# Side-chain replacements in a minibinder against methyltransferase type 11

The target was methyltransferase type 11 from Anaerolineae.

Target sequence: MTMRENTLPESYFTRLDDSSDHEFYNEPRKVVHIDGPAIAALENYYARHVPAHGIYLDMMSSWRSHIPPSLDPISVVGLGMNAEEMDDNPQLDEFIIHDLNVTPMLPYPDNRYDAVLCAVSVQYLKHPVKVFKDVYRVLKPDGIFIVSFSNRYFPTKTVSVFMNSSDDELIDLVQQYYVLAGGFINIKHKKVTPSDGDPLYIVSGIKYAEDI

Starting minibinder: SKELVELFGDEKTVRYFHEGSLNVIRKELEAGTEAAKEMVIKILMKMPRPSTELFKKGVEKGAERGNPLAKALLRLFKIAEERERERERRRRQ

All structures and outcomes described here were computed by prediction, and none was measured in an assay.

## Binder contacts around target D17, E27 and R152

With Y16F, F17H and S21T, the binder likely ranked below the starting design. Binder S21, in helix 3, had hydrogen-bonded to target D17 and T156. Threonine kept the bond to T156 but lost those to D17, perhaps because its extra methyl group fitted poorly. Binder F16 retained the backbone hydrogen bond and packing with target R29, and position 17 still only grazed target F24 and R29. The loss could not be assigned to one replacement, and the starting design remained the current lead.

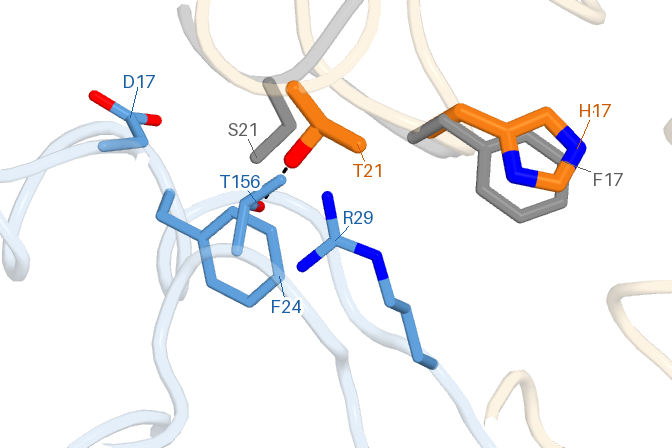
Binder S21T and F17H with target D17, F24, R29 and T156, with old side chains in gray, new ones in orange and target residues in blue. These views use one predicted model apiece and draw its polar contacts as dashes; the text goes by what most predictions agree on, which may be fewer bonds.

Carrying G20A, R49V and E84L, the binder was predicted to bind like the current lead. Valine at binder position 49 still lay against target R152, removing a close pairing of positive charges but also a salt bridge to target D198. E84L gave up a salt bridge to target R152, while binder A20, like glycine, scarcely reached target D17 and S19. Relief of repulsion may have offset the lost attractions. The replacements were not retained.

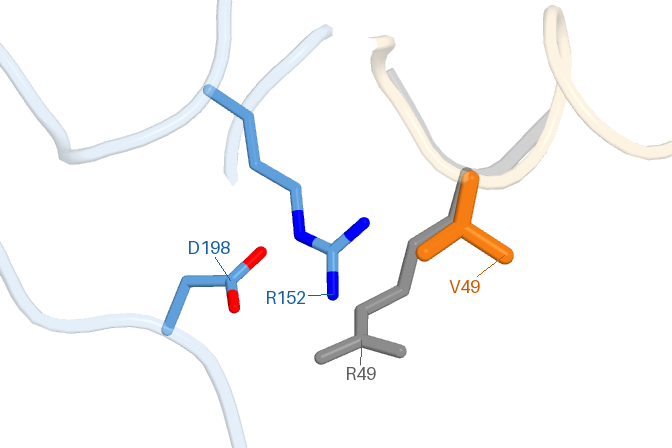
Binder R49V with target R152 and D198.

Once H18G, S21A and I43L were introduced, the predicted interaction weakened. Binder H18 had rested against target E23 and F24, which glycine had no side chain to do. Binder A21 kept the backbone hydrogen bond to target D17 but lacked the hydroxyl that had bonded to D17 and T156. Binder L43 met target L16 and P155 as isoleucine had, so the shortened side chains were the more plausible causes. The lead was unchanged.

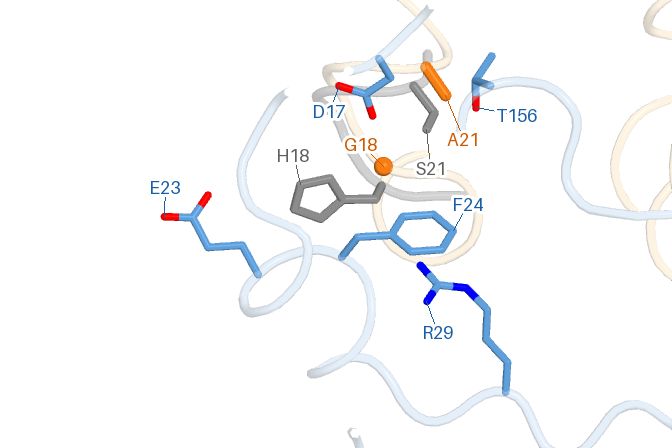
Binder S21A and H18G with target D17, E23, F24, R29 and T156.

After R15Y alone, the binder was predicted to bind more loosely, and the replacement was dropped. Both residues, in binder helix 2, lay against target E27, so the contacts did not explain the difference. A positive side chain may simply have suited the neighboring carboxylate better than a neutral ring.

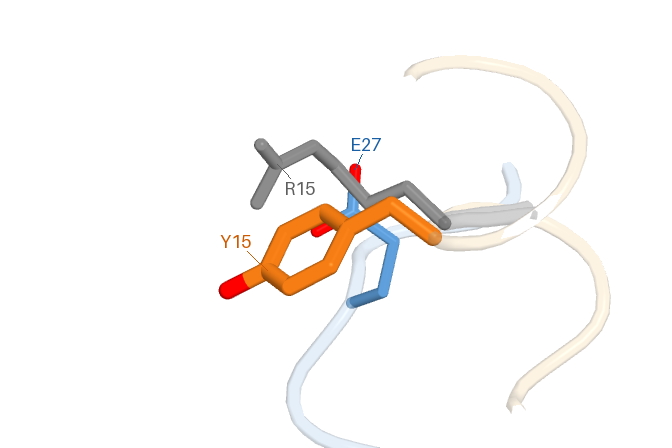
Binder R15Y with target E27.

## Binder helices 2 and 4 and the adjoining loop

With R15E, K46D and R49Y, the binder likely ranked far below the current lead. The variant could not be placed reliably on the target, leaving its contacts unknown. In the lead, binder K46 had hydrogen-bonded to target Y153 and lain along Y153, P155 and M163, a surface that a short aspartate would probably cover poorly. R15E could also have repelled target E27, and R49Y removed the charge that paired with target D198. None was kept.

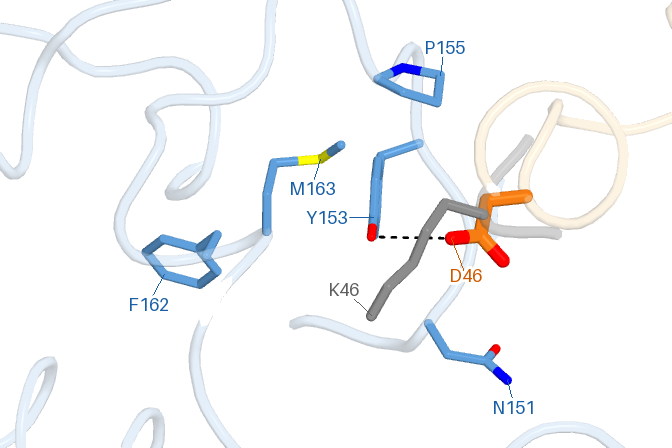
Binder K46D with target N151, Y153, P155, F162 and M163.

Carrying R15Y, M39Q and I43V, the binder was predicted to bind far worse than the current lead, which stayed in place. In binder helix 4, M39 and I43 had both contacted target L16. The smaller V43 reached only target P155, and Q39 set a polar amide against the leucine. New links from binder Y15 to target E27 and from binder R92 to target D196 did not compensate. Because R15Y alone had cost less, poorer hydrophobic cover of target L16 probably added to the loss.

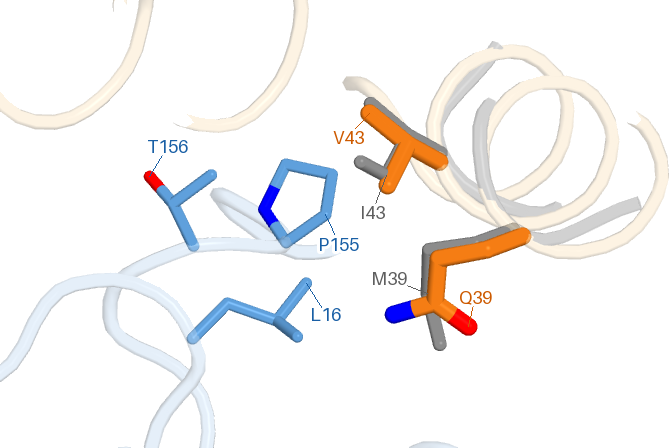
Binder I43V and M39Q with target L16, P155 and T156.

Once F17R, M47G and R87M were introduced, the modelled interaction weakened greatly, and no dependable arrangement of the complex emerged. In the lead, binder F17 had only brushed target F24 and R29, while the backbone of binder M47 had bonded to target R152 and binder R87 had stood near that same arginine. Glycine may have loosened the loop after helix 4, or a charge at position 17 may have disturbed the binder's fold. The set was discarded.

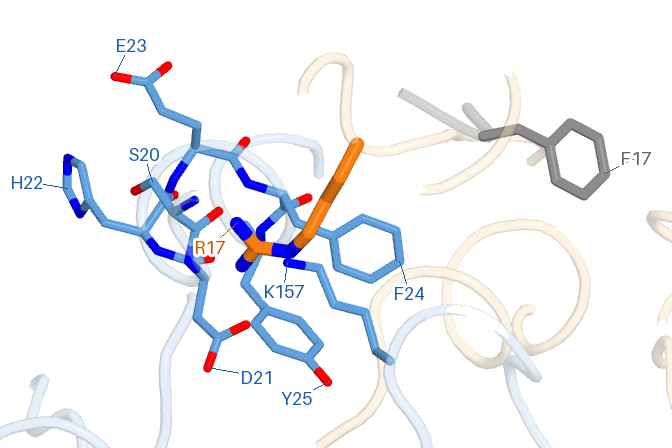
Binder F17R, superimposed on the earlier design's pose, with target S20, D21, H22, E23, F24, Y25 and K157.

## Binder helices 3, 4 and 6

After G20S, the binder was predicted to bind more tightly. Glycine in binder helix 3 had made little contact with target D17 and S19, whereas serine hydrogen-bonded to both. As the only replacement, it accounted for the gain, probably because a small hydroxyl could reach this polar loop without crowding it. The variant became the current lead.

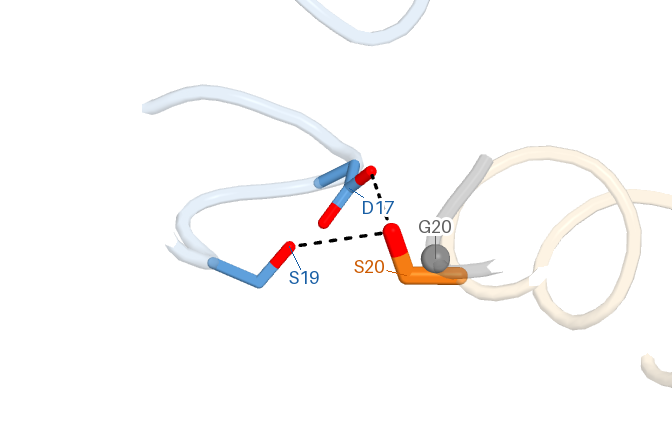
Binder G20S with target D17 and S19.

With S20W, I43M and K46E, the binder likely ranked far below the current lead, and its position on the target was uncertain. Tryptophan put a bulky ring where the serine hydroxyl had bonded to target D17 and S19. K46E reversed the charge beside target Y153, and I43M reshaped the side chain facing target L16 and P155. An acidic residue at binder position 46 had again accompanied a large loss, though again with other replacements. The lead was retained.

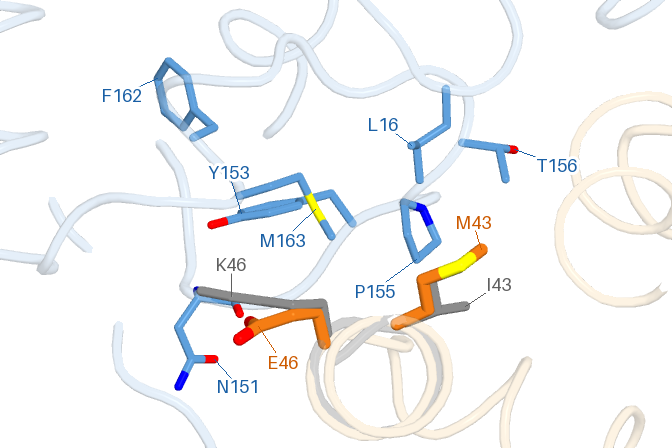
Binder K46E and I43M, superimposed on the earlier design's pose, with target L16, N151, Y153, P155, T156, F162 and M163.

Carrying K42Y, the binder was expected to bind worse than the current lead. Binder K42 had lain against target M163 and hydrogen-bonded to target N164. Tyrosine kept the packing and bonded instead to target Y153 and the M163 backbone, while binder K46 lost its own contact with M163. The ring may therefore have gained its bonds at a neighbor's expense. Lysine was kept.

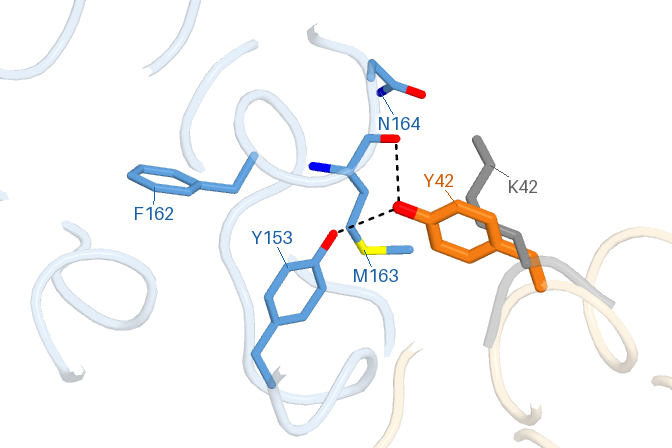
Binder K42Y with target Y153, F162, M163 and N164.

Once R87V was introduced, the predicted interaction persisted essentially unaltered. Binder R87, in helix 6, had placed a positive charge near target R152, and valine made no lasting target contact. Any repulsion there was apparently minor, and the replacement was not carried forward.

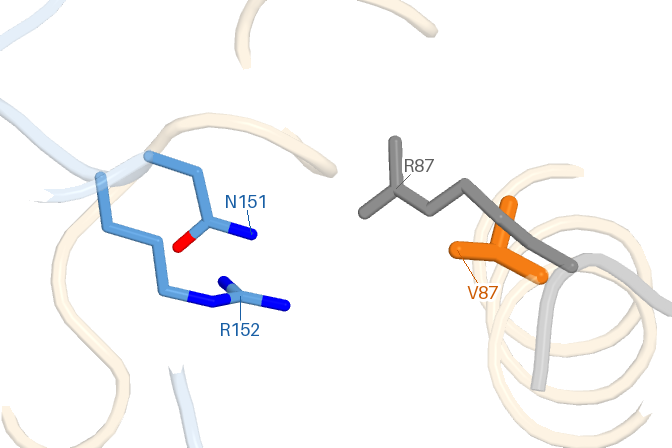
Binder R87V with target N151 and R152.

After Y16I, S20L and K46R, the binder was expected to bind much more loosely. Binder I16 kept the backbone hydrogen bond to target R29 but lost the packing that tyrosine made in the lead with target R29, V31 and F154. Binder L20 touched target S19 but could not reproduce the serine's hydrogen bonds. Binder R46 preserved the lysine's contacts and added a bond to the target N151 backbone. The contacts thus pointed to positions 16 and 20, although the step did not isolate them. The lead stood.

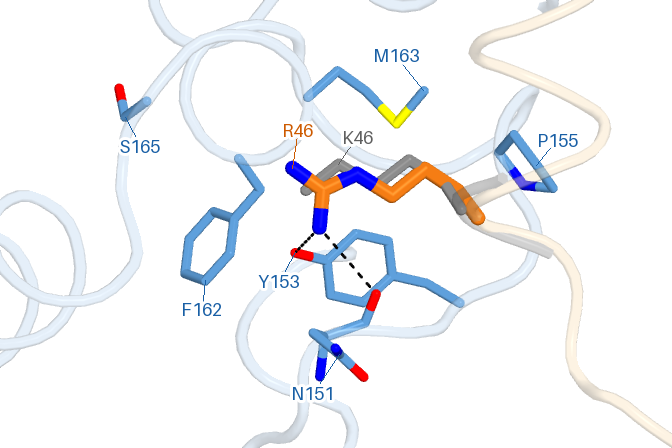
Binder K46R with target N151, Y153, P155, F162, M163 and S165.

## Binder helix 5 and the target loop from R152 to F154

With P48M, P50D and A72E, the binder likely ranked above the current lead. Binder P48, in the loop before helix 5, had contacted target H33 and Y153. Methionine extended this packing to target R152 and F154 and formed a backbone-to-backbone hydrogen bond with Y153, consistent with its longer side chain and the amide hydrogen that proline lacks. Binder D50 gave up the proline's contact with target V31 and only skimmed V32, while position 72 had no persistent target contact before or after. P48M was the likeliest contributor but was not tested alone. All three replacements joined G20S in the new lead.

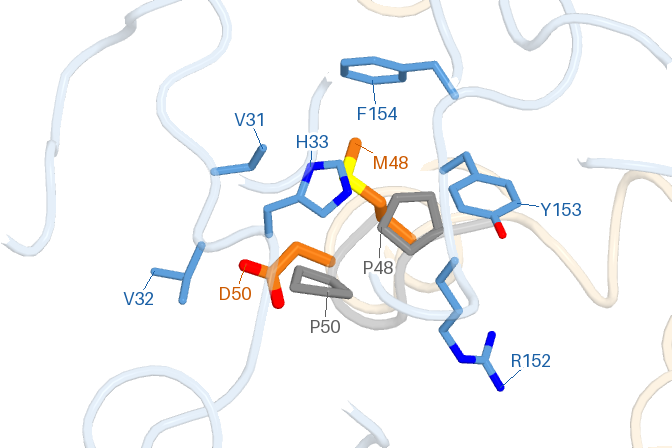
Binder P48M and P50D with target V31, V32, H33, R152, Y153 and F154.

Carrying F55L, the binder was predicted to bind far worse than the current lead. Neither residue at this helix 5 position had a stable contact with the target, yet the interface shifted. Binder I43 left target P155, and the backbone hydrogen bonds from binder M45 and K46 to target R152 and Y153, respectively, disappeared. New bonds to target N151, H33 and G197 did not make up for this. The phenylalanine probably supported the binding surface from within the binder, and it was retained.

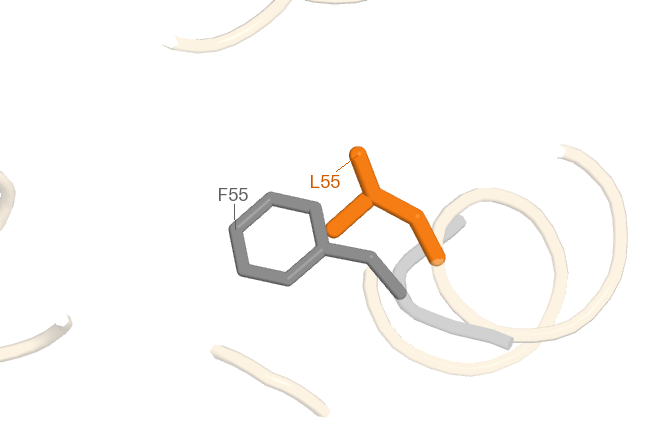
Binder F55L, with no target residue near enough to be drawn.

Once E28K, M45E and T52Q were introduced, the modelled interaction remained about the same. Binder position 45 bonded to target R152 through its backbone, which glutamate did as well. Position 28 stayed out of regular contact, binder Q52 only grazed target R152, and binder R87 no longer lay close to that arginine. The replacements were tolerated together but not adopted.

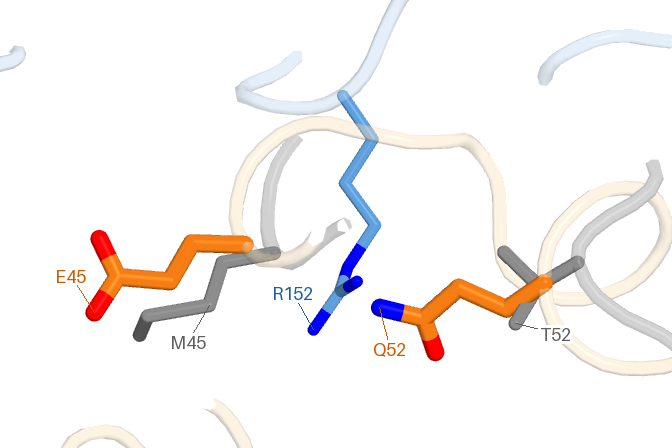
Binder M45E and T52Q with target R152.

## The whole interface

The best design came from step 13 and carried G20S, P48M, P50D and A72E. It was predicted to bind far better than the starting design, with a confidently modelled interface.

Final minibinder: SKELVELFGDEKTVRYFHESSLNVIRKELEAGTEAAKEMVIKILMKMMRDSTELFKKGVEKGAERGNPLAKELLRLFKIAEERERERERRRRQ

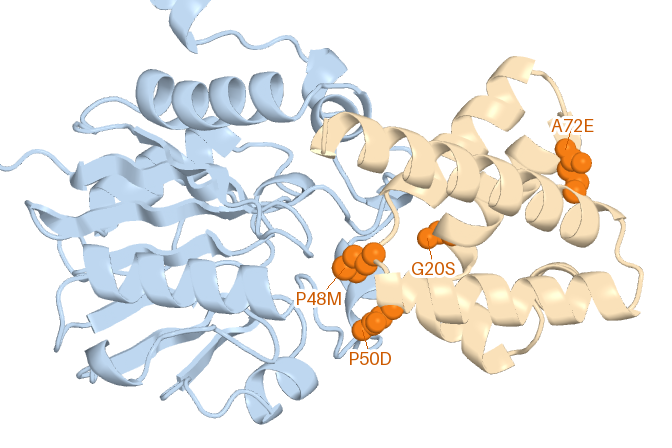
The final complex, with the target in pale blue, the binder in pale orange and side chains that differ from the start as orange spheres.

The predictions favored small hydroxyl side chains, specifically serines, at binder positions 20 and 21, facing target D17, S19 and T156. They also favored backbone hydrogen bonds from binder residues 45 to 48 to target R152 and Y153, with a long positive side chain at 46 and, probably, methionine at 48. The preferred binder kept hydrophobic M39 and I43 over target L16, K42 beside target M163 and N164, and positive R15 near target E27. Its Y16 and H18 rings lay against target R29 and against target E23 and F24, respectively.

The predictions disfavored tyrosine at binder position 15 or 42, and leucine in place of F55, even though that residue lay outside the contact surface. Combined replacements also argued, less directly, against acidic residues at binder position 46, bulky ones at 20, glycine at 18 or 47, and smaller or more polar side chains over target L16. Removing binder positive charges near target R152 brought no predicted gain.